The target was a bacterial transporter, or possibly one domain of it.

Target sequence: MTKSALIAEPEYMDILDKELAHIQITVTCLDDARALQYEKSSPPSQRIHAIQRLQEAGFDVSIRLSPIIEPFMDFEKLNAIGIEKCIIEFLRINSWIKQWLKDVDFTKYTLQQGGYRHLPLPEKIRIVEKILIPEKTVCEDVTEHYFYWRDHVNPNQEDCCNLRIYKDSIV

Starting minibinder: QSELARIRFIFFDDDGKRRYVVDILRDLDDDDADRISVSDDDDGDSDRDFVVRGATAIEFLSRLLDRFRRDNESYFVFVDVDDV

This is the structural model for those sequences.
Amino acid sequence: MTKSALIAEPEYMDILDKELAHIQITVTCLDDARALQYEKSSPPSQRIHAIQRLQEAGFDVSIRLSPIIEPFMDFEKLNAIGIEKCIIEFLRINSWIKQWLKDVDFTKYTLQQGGYRHLPLPEKIRIVEKILIPEKTVCEDVTEHYFYWRDHVNPNQEDCCNLRIYKDSIV
Amino acid sequence: QSELARIRFIFFDDDGKRRYVVDILRDLDDDDADRISVSDDDDGDSDRDFVVRGATAIEFLSRLLDRFRRDNESYFVFVDVDDV
Repeated sequence: MTKSALIAEPEYMDILDKELAHIQITVTCLDDARALQYEKSSPPSQRIHAIQRLQEAGFDVSIRLSPIIEPFMDFEKLNAIGIEKCIIEFLRINSWIKQWLKDVDFTKYTLQQGGYRHLPLPEKIRIVEKILIPEKTVCEDVTEHYFYWRDHVNPNQEDCCNLRIYKDSIV
Repeated sequence: QSELARIRFIFFDDDGKRRYVVDILRDLDDDDADRISVSDDDDGDSDRDFVVRGATAIEFLSRLLDRFRRDNESYFVFVDVDDV
């Protein structure tokens, strides 16, 4: 019997409002064994199962791919599991990240900004094109790249992270 | 030591500022006791952290969500890993 994340248990699902609740579930990779190396939390398989249950029940739920690390992501599996909405954040590199992920090749992270190395926009676009989830929102901290996502990818130009749903724009 | 399942609810006021943050934590290795932490302001410096049984946590959340349902106000629910 596969356990599901807490939010998808019947007692929680029963009290949530499908029209008012906006649910995001973070998944960094799809491999339970790899996730165990880096975090002590519900495995990716349980979190994906929760997303699927919430989607089937009619909730507004997104997978939050944060951060996306290209060699860690099984795009074929991601695209096959029927997820409808995603939020994407890219990794930015400092010396701590390089030490933590010392087996990862960061040579493509050539854009220097604000004490971090970032992927250049063409590499980010190539990665996003591998994600076939129908609705994508890219949450971006490199300003010039943000304008690309705003204009070509993100469905809500004013809330790239889907974190600020206002009834109206307020003063 | 223990594995924790975390759900974070974020509620906004009419001005678009964060009004409430409610965290639900369950120890996955132990009992069904859920802990609730509530912040009632936008800078988060006023917290109450208390332990409740699972049914009590559901009753608290149900009443809180009734308030937002009555006003037709949206809220965010995050299921993430926050201790890295």

All the structures and effects described here come from a prediction model rather than from measurement, and real binding may differ.

The first round made the swaps Y75Q+F76L in the binder, and the modelled interface deteriorated. Both residues sat on the strand that paired with a strand of the target. Y75 had hydrogen-bonded to the target's D17, lain against L20 and A21, and made backbone hydrogen bonds with L20 and H22, while F76 had rested on H22, N162 and L163. Their replacements only grazed the target, and the pose shifted. Removing neighbouring aromatic rings probably loosened this end of the pairing.

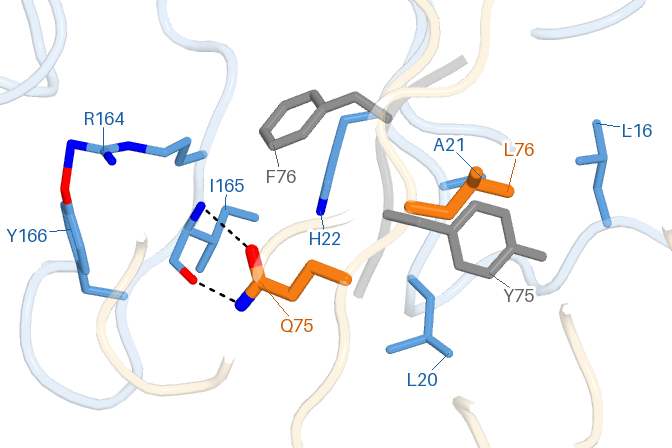
Y75Q+F76L near the target's L20, A21 and H22, with the old binder laid onto the new pose, old side chains gray, new ones orange and target residues blue. Each close-up shows one of several predicted models, with close polar atoms joined by dashes; only those that persist from model to model count as bonds in the text.

Round two tried G54N+V81E, and computed binding went up. Position 54, on the binder's helix, had no steady contact before or after. In the loop following the pairing strand, V81 had leaned on the target's E39 and S41, whereas E81 formed a salt bridge with its R64. The binder's D80 also settled against the target's R47. An acid suits this arginine-bearing patch, though neither swap was tested alone. This design became the incumbent.

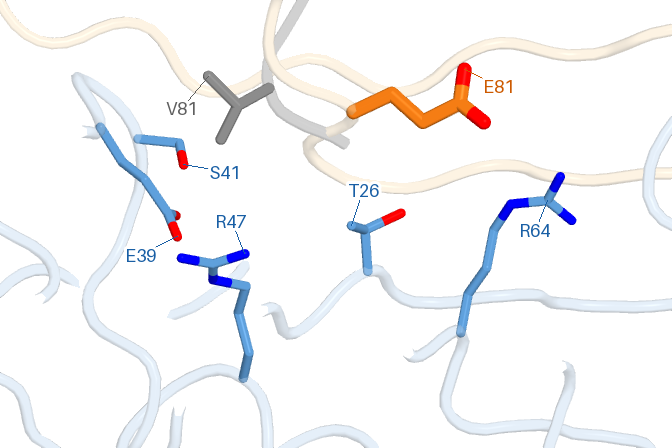
V81E with the target's E39, S41, R47 and R64.

With R18K+R26L, the next design ranked worse. Position 18 made no steady contact in either form. The binder's R26, on another strand, had lain against the target's L6 and formed a salt bridge with E11, but leucine met K3 instead. The binder's A5 and I7 lost hold of the target's L6 too. Arginine offers both a long nonpolar stem and a charged tip, and this site seemed to use both.

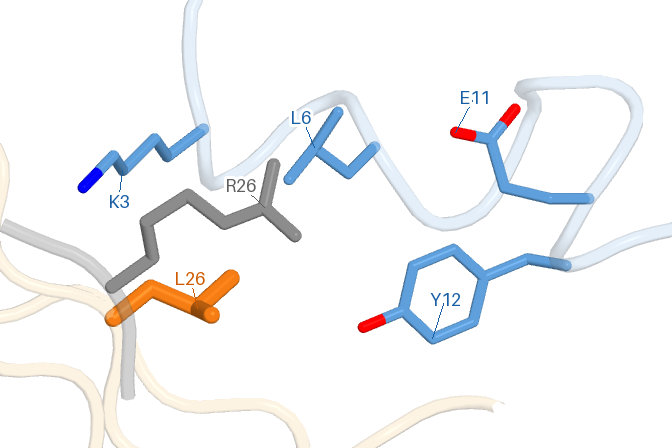
R26L beside the target's K3, L6, E11 and Y12.

I58F+Y75I followed, and was predicted to bind far more weakly. On the binder's helix, F58 touched the same target residues as isoleucine had: E11, Y12 and I15. I75 kept the backbone pairing but gave up the hydrogen bond to the target's D17 and the side-chain contact with L20. Elsewhere, the binder's I7 and F9 came away from the target's Y12 and L16. The missing tyrosine, crowding by the new ring, or both could have been responsible.

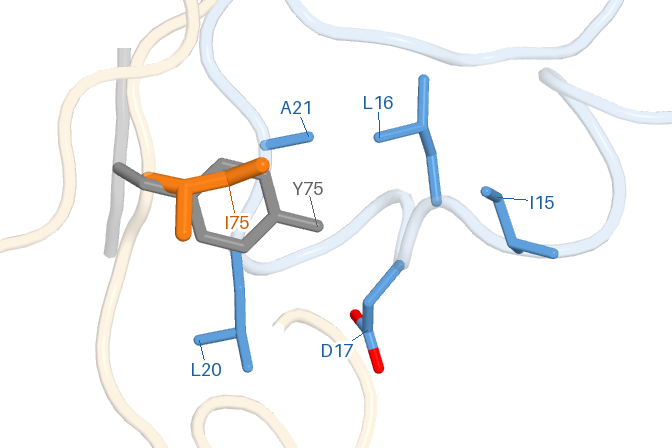
Y75I among the target's I15, L16, D17, L20 and A21.

In round five, E3N+Y75S, computed binding went down. Binder position 3 stayed at the fringe, near the target's K40. S75 merely brushed the target's L20, the backbone pairing at that position disappeared, and the pose moved, taking the binder's S74 away from L20 and H22. Serine retains a hydroxyl, but evidently could not stand in for tyrosine's reach and broad ring.

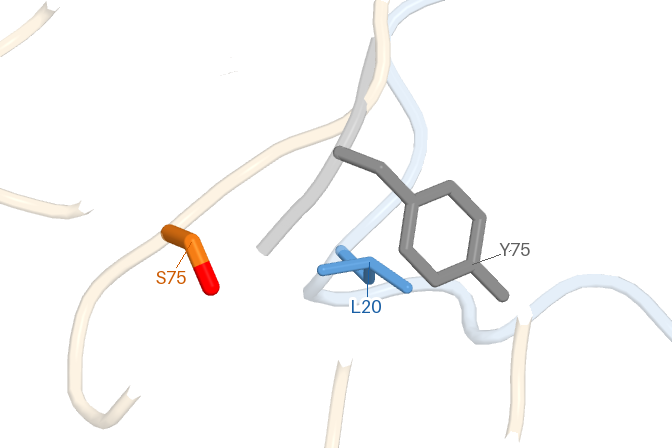
Y75S near the target's L20, with the old binder laid onto the new pose.

For R26Q+N72F, the modelled interface deteriorated sharply. Q26 traded the target's L6 and E11 for hydrogen bonds to the backbone of K3 and S4. F72, in a binder loop, lost even asparagine's faint touch on the target's L20. The pose shifted, and the binder's A5 and I7 again left the target's L6. The resemblance to round three suggested that R26 helped hold this side of the interface in place.

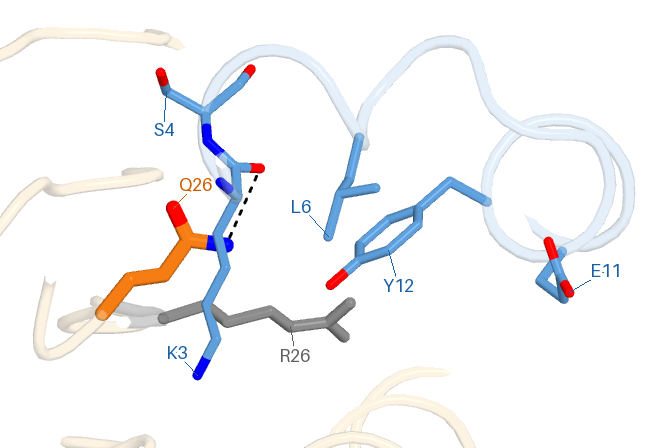
R26Q with the target's K3, S4, L6, E11 and Y12.

Round seven brought F9S+L28M, which ranked far worse. F9, on the binder's first strand, had covered the target's L16, and serine found no steady partner. Loop position 28 only skimmed the target's K3 either way. As the pose changed, the binder's A5, I7 and D80 also lost contacts. The likelier cause was the removal of a large hydrophobic side chain from the interface.

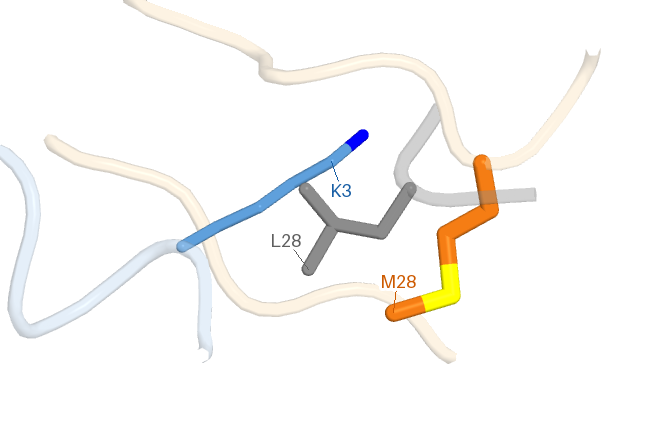
L28M near the target's K3, with the old binder laid onto the new pose.

Predicted binding weakened with S62F+R69N, both on the binder's helix. F62 lay against the target's I15, as serine had, without finding new partners. N69 still touched the target's D17 and L20, but a neutral amide could not preserve arginine's salt bridge with D17. That lost charge pair was a plausible cost.

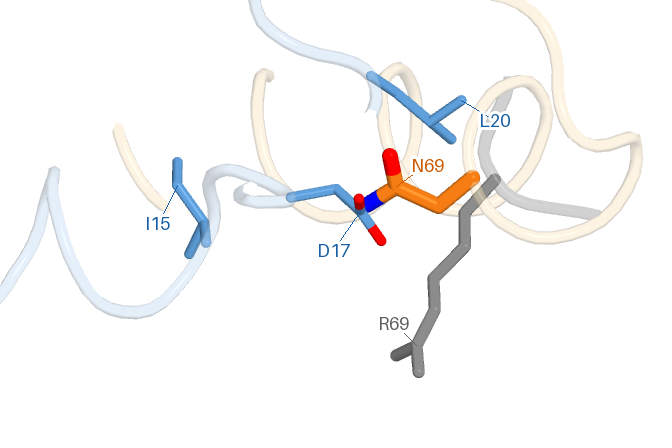
R69N beside the target's I15, D17 and L20.

Next came I58V+F76N, and the design ranked worse. V58 kept the contacts with the target's E11, Y12 and I15, though with a smaller side chain. N76 hardly reached the target's H22 and L163, against which phenylalanine had rested. Both swaps removed nonpolar surface, and polar contacts gained elsewhere apparently did not make up for it.

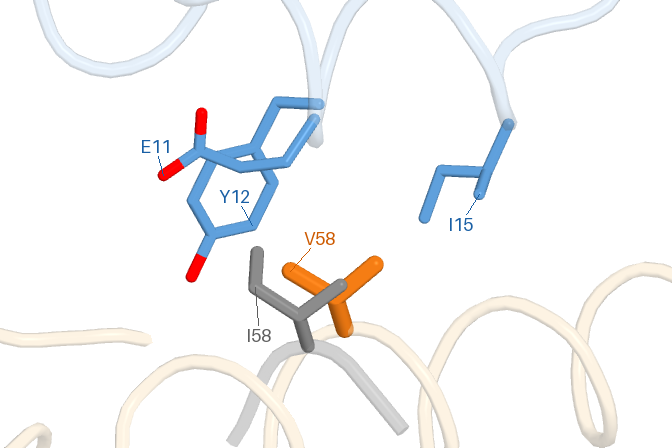
I58V against the target's E11, Y12 and I15.

Round ten, F78W+D80F, lowered computed binding. On the pairing strand, W78 kept the target's Q24, left L163, reached R64 and hydrogen-bonded to T26. In the adjoining loop, D80 had touched the target's S41 and R47 and hydrogen-bonded to S42, while F80 made only a glancing contact with T26. A hydrophobic ring seemed a poor substitute for an acid in those polar, positively charged surroundings.

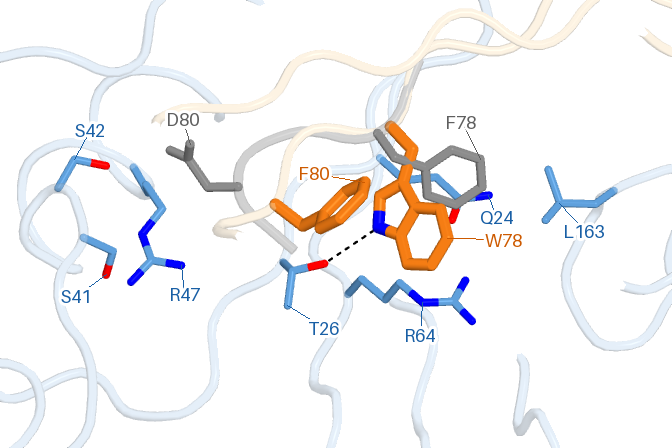
F78W+D80F with the target's Q24, T26, S41, S42, R47, R64 and L163.

With E3I+S62K, the modelled interface improved. Near the binder's N-terminus, E3 had scarcely met the target's K40, whereas I3 settled against S41. On the helix, K62 kept serine's contact with the target's I15, perhaps covering it better with its long stem. Both swaps also made the binder more positive, and their contributions could not be separated. This became the new incumbent, carrying G54N+V81E along with it.

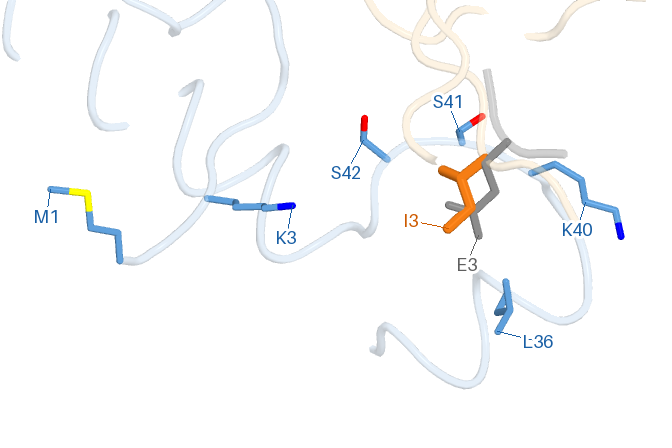
E3I near the target's K40, S41 and S42.

The design bearing S2L+E73G was predicted to bind more weakly. These binder loop positions remained marginal, with 2 near the target's K40 and 73 near its L20. The binder's S74 lost its hydrogen bond to the target's H22, but Y75 and R69 gained contacts. Glycine may have loosened the approach to the pairing strand, although the contacts gave no clear explanation.

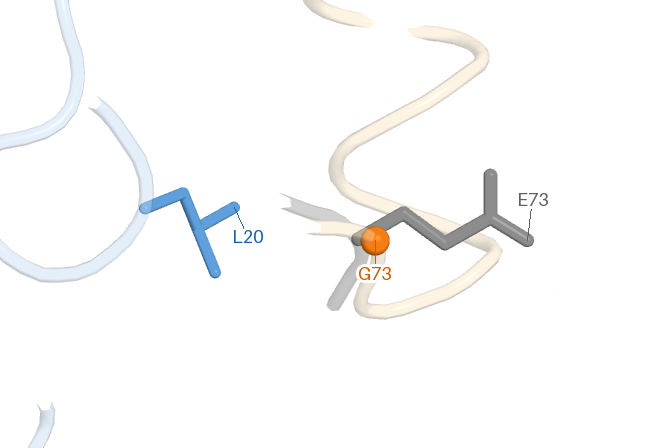
E73G near the target's L20.

Round thirteen tested F12I+V77I, and computed binding fell. Binder position 12 remained barely within reach of the target's L163. In the middle of the pairing strand, V77 had rested on the target's I23 and made backbone hydrogen bonds with H22 and Q24. Isoleucine kept these and also reached the target's I7 and L16, yet the binder's R26 and E81 lost their salt bridges. Extra bulk here may have nudged the partners out of alignment.

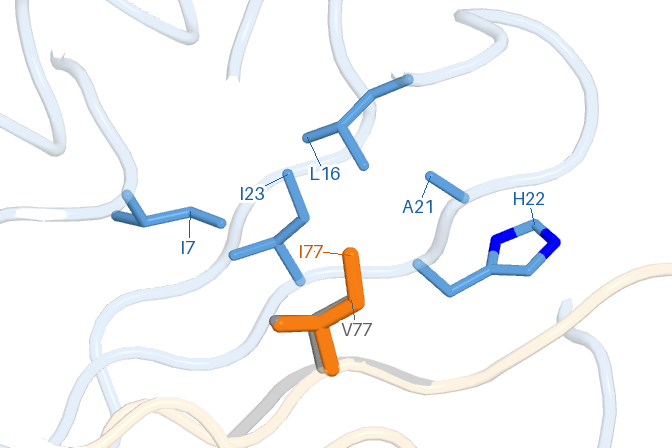
V77I among the target's I7, L16, A21, H22 and I23.

After A5E+F78N, the modelled interface deteriorated badly. The binder's A5 had fitted against the target's L6, and glutamate instead touched the target's S4 and A5 and hydrogen-bonded to the backbone of L6. N78 lost the target's L163 and only grazed Q24. The pose shifted, breaking contacts made by the binder's R26 and D80. A larger, charged residue probably sat poorly in alanine's nonpolar spot, though the lost ring could also have mattered.

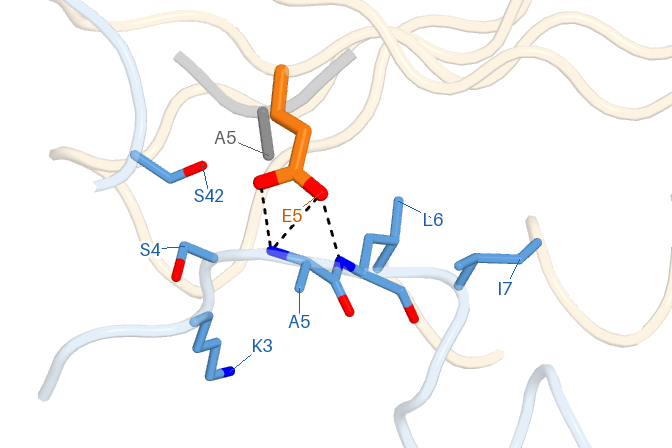
A5E near the target's S4, A5 and L6.

F76N+V77I combined swaps seen earlier, and it ranked worse. N76 touched the target's L163 but gave up phenylalanine's contacts with H22 and Y166. I77 again extended to the target's I7 and L16, and again the binder's R26 lost its salt bridge with E11. That repetition supported the idea that enlarging position 77 disturbed the fit elsewhere.

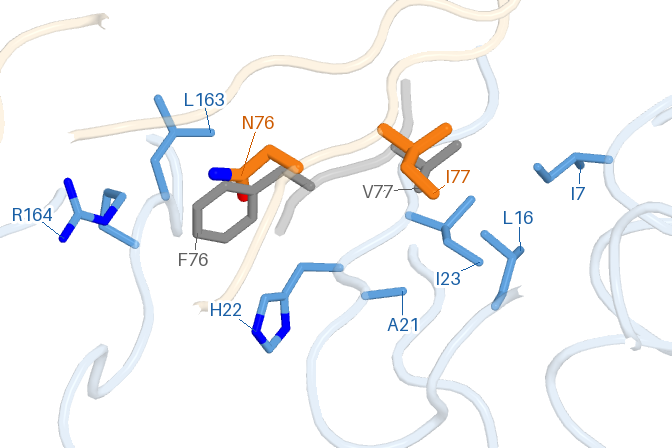
F76N+V77I with the target's I7, L16, H22, I23 and L163.

Round sixteen, F78N+D83S, left computed binding about the same, and the incumbent stayed. N78 again gave up the ring's firm contact with the target's Q24 and L163, while S83, in the binder's tail, gained a hydrogen bond to the backbone of the target's K40. The pose shifted, with both gains and losses. Either S83 compensated or F78 was dispensable, and the latter would point to A5E as the main problem in round fourteen.

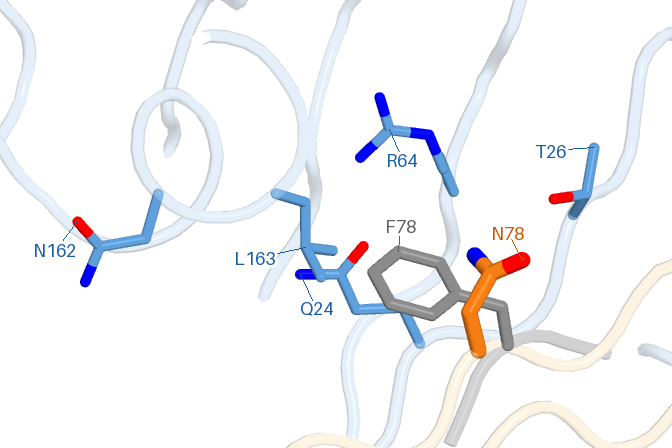
F78N near the target's Q24, T26, R64 and L163.

With L65F+V77M, the design was predicted to bind much more weakly. F65, on the binder's helix, kept the target's I15 and added L16. M77 preserved the backbone pairing and reached the target's I7 and L16. Meanwhile the binder's F9 lost L16, and its E81 lost the salt bridge to R64. The enlarged side chains had converged on the same target leucine, and probably crowded out the ring already there.

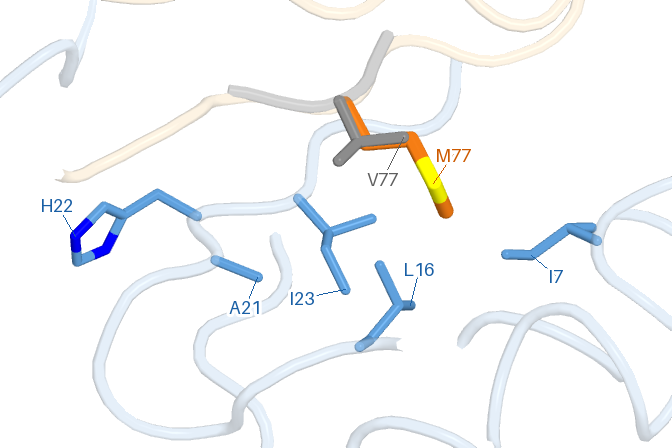
V77M among the target's I7, L16, A21, H22 and I23.

The best design overall was the incumbent from round eleven, carrying E3I+G54N+S62K+V81E. It ranked far better than the start, and its interface was predicted with confidence.

Final sequence: QSILARIRFIFFDDDGKRRYVVDILRDLDDDDADRISVSDDDDGDSDRDFVVRNATAIEFLKRLLDRFRRDNESYFVFVDEDDV

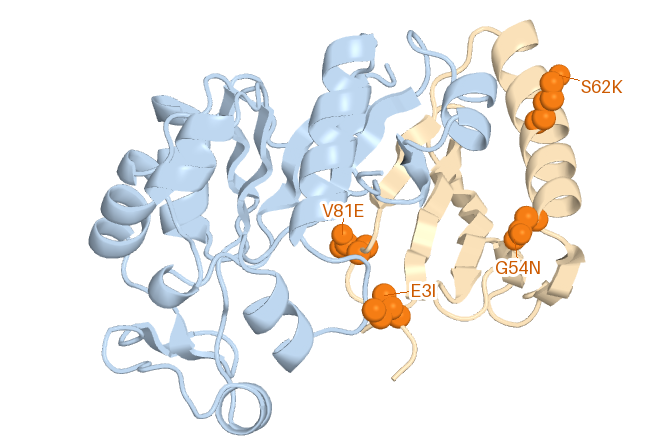
The final complex, with the target pale blue, the binder pale orange and the side chains that differ from the start as orange spheres.

For this target, the predictions favored a binder strand, through Y75, V77 and V79, paired backbone to backbone with the target's L20 to T26. They favored tyrosine at binder position 75, phenylalanine at 76 and a compact valine at 77, with a less certain need for the ring at 78. Beside that strand, the target's L6, I7, Y12, I15 and L16 were best covered by closely fitted nonpolar residues: the binder's small A5, aromatic F9 and aliphatic I7, I58, L61 and L65. Around the rim, the preferred designs matched charges, setting the binder's R26 and R69 against the target's E11 and D17, and its D80 and E81 by the target's R47 and R64. The binder's I3 and K62 were favored as a pair.

Because swaps always came together, these preferences remain inferences. The predictions argued against stripping the rings from binder positions 9, 75 and 76, neutralizing the rim charges, putting an acid at 5, or adding bulk at 58, 65 and 77, where a larger side chain never came with a better modelled fit.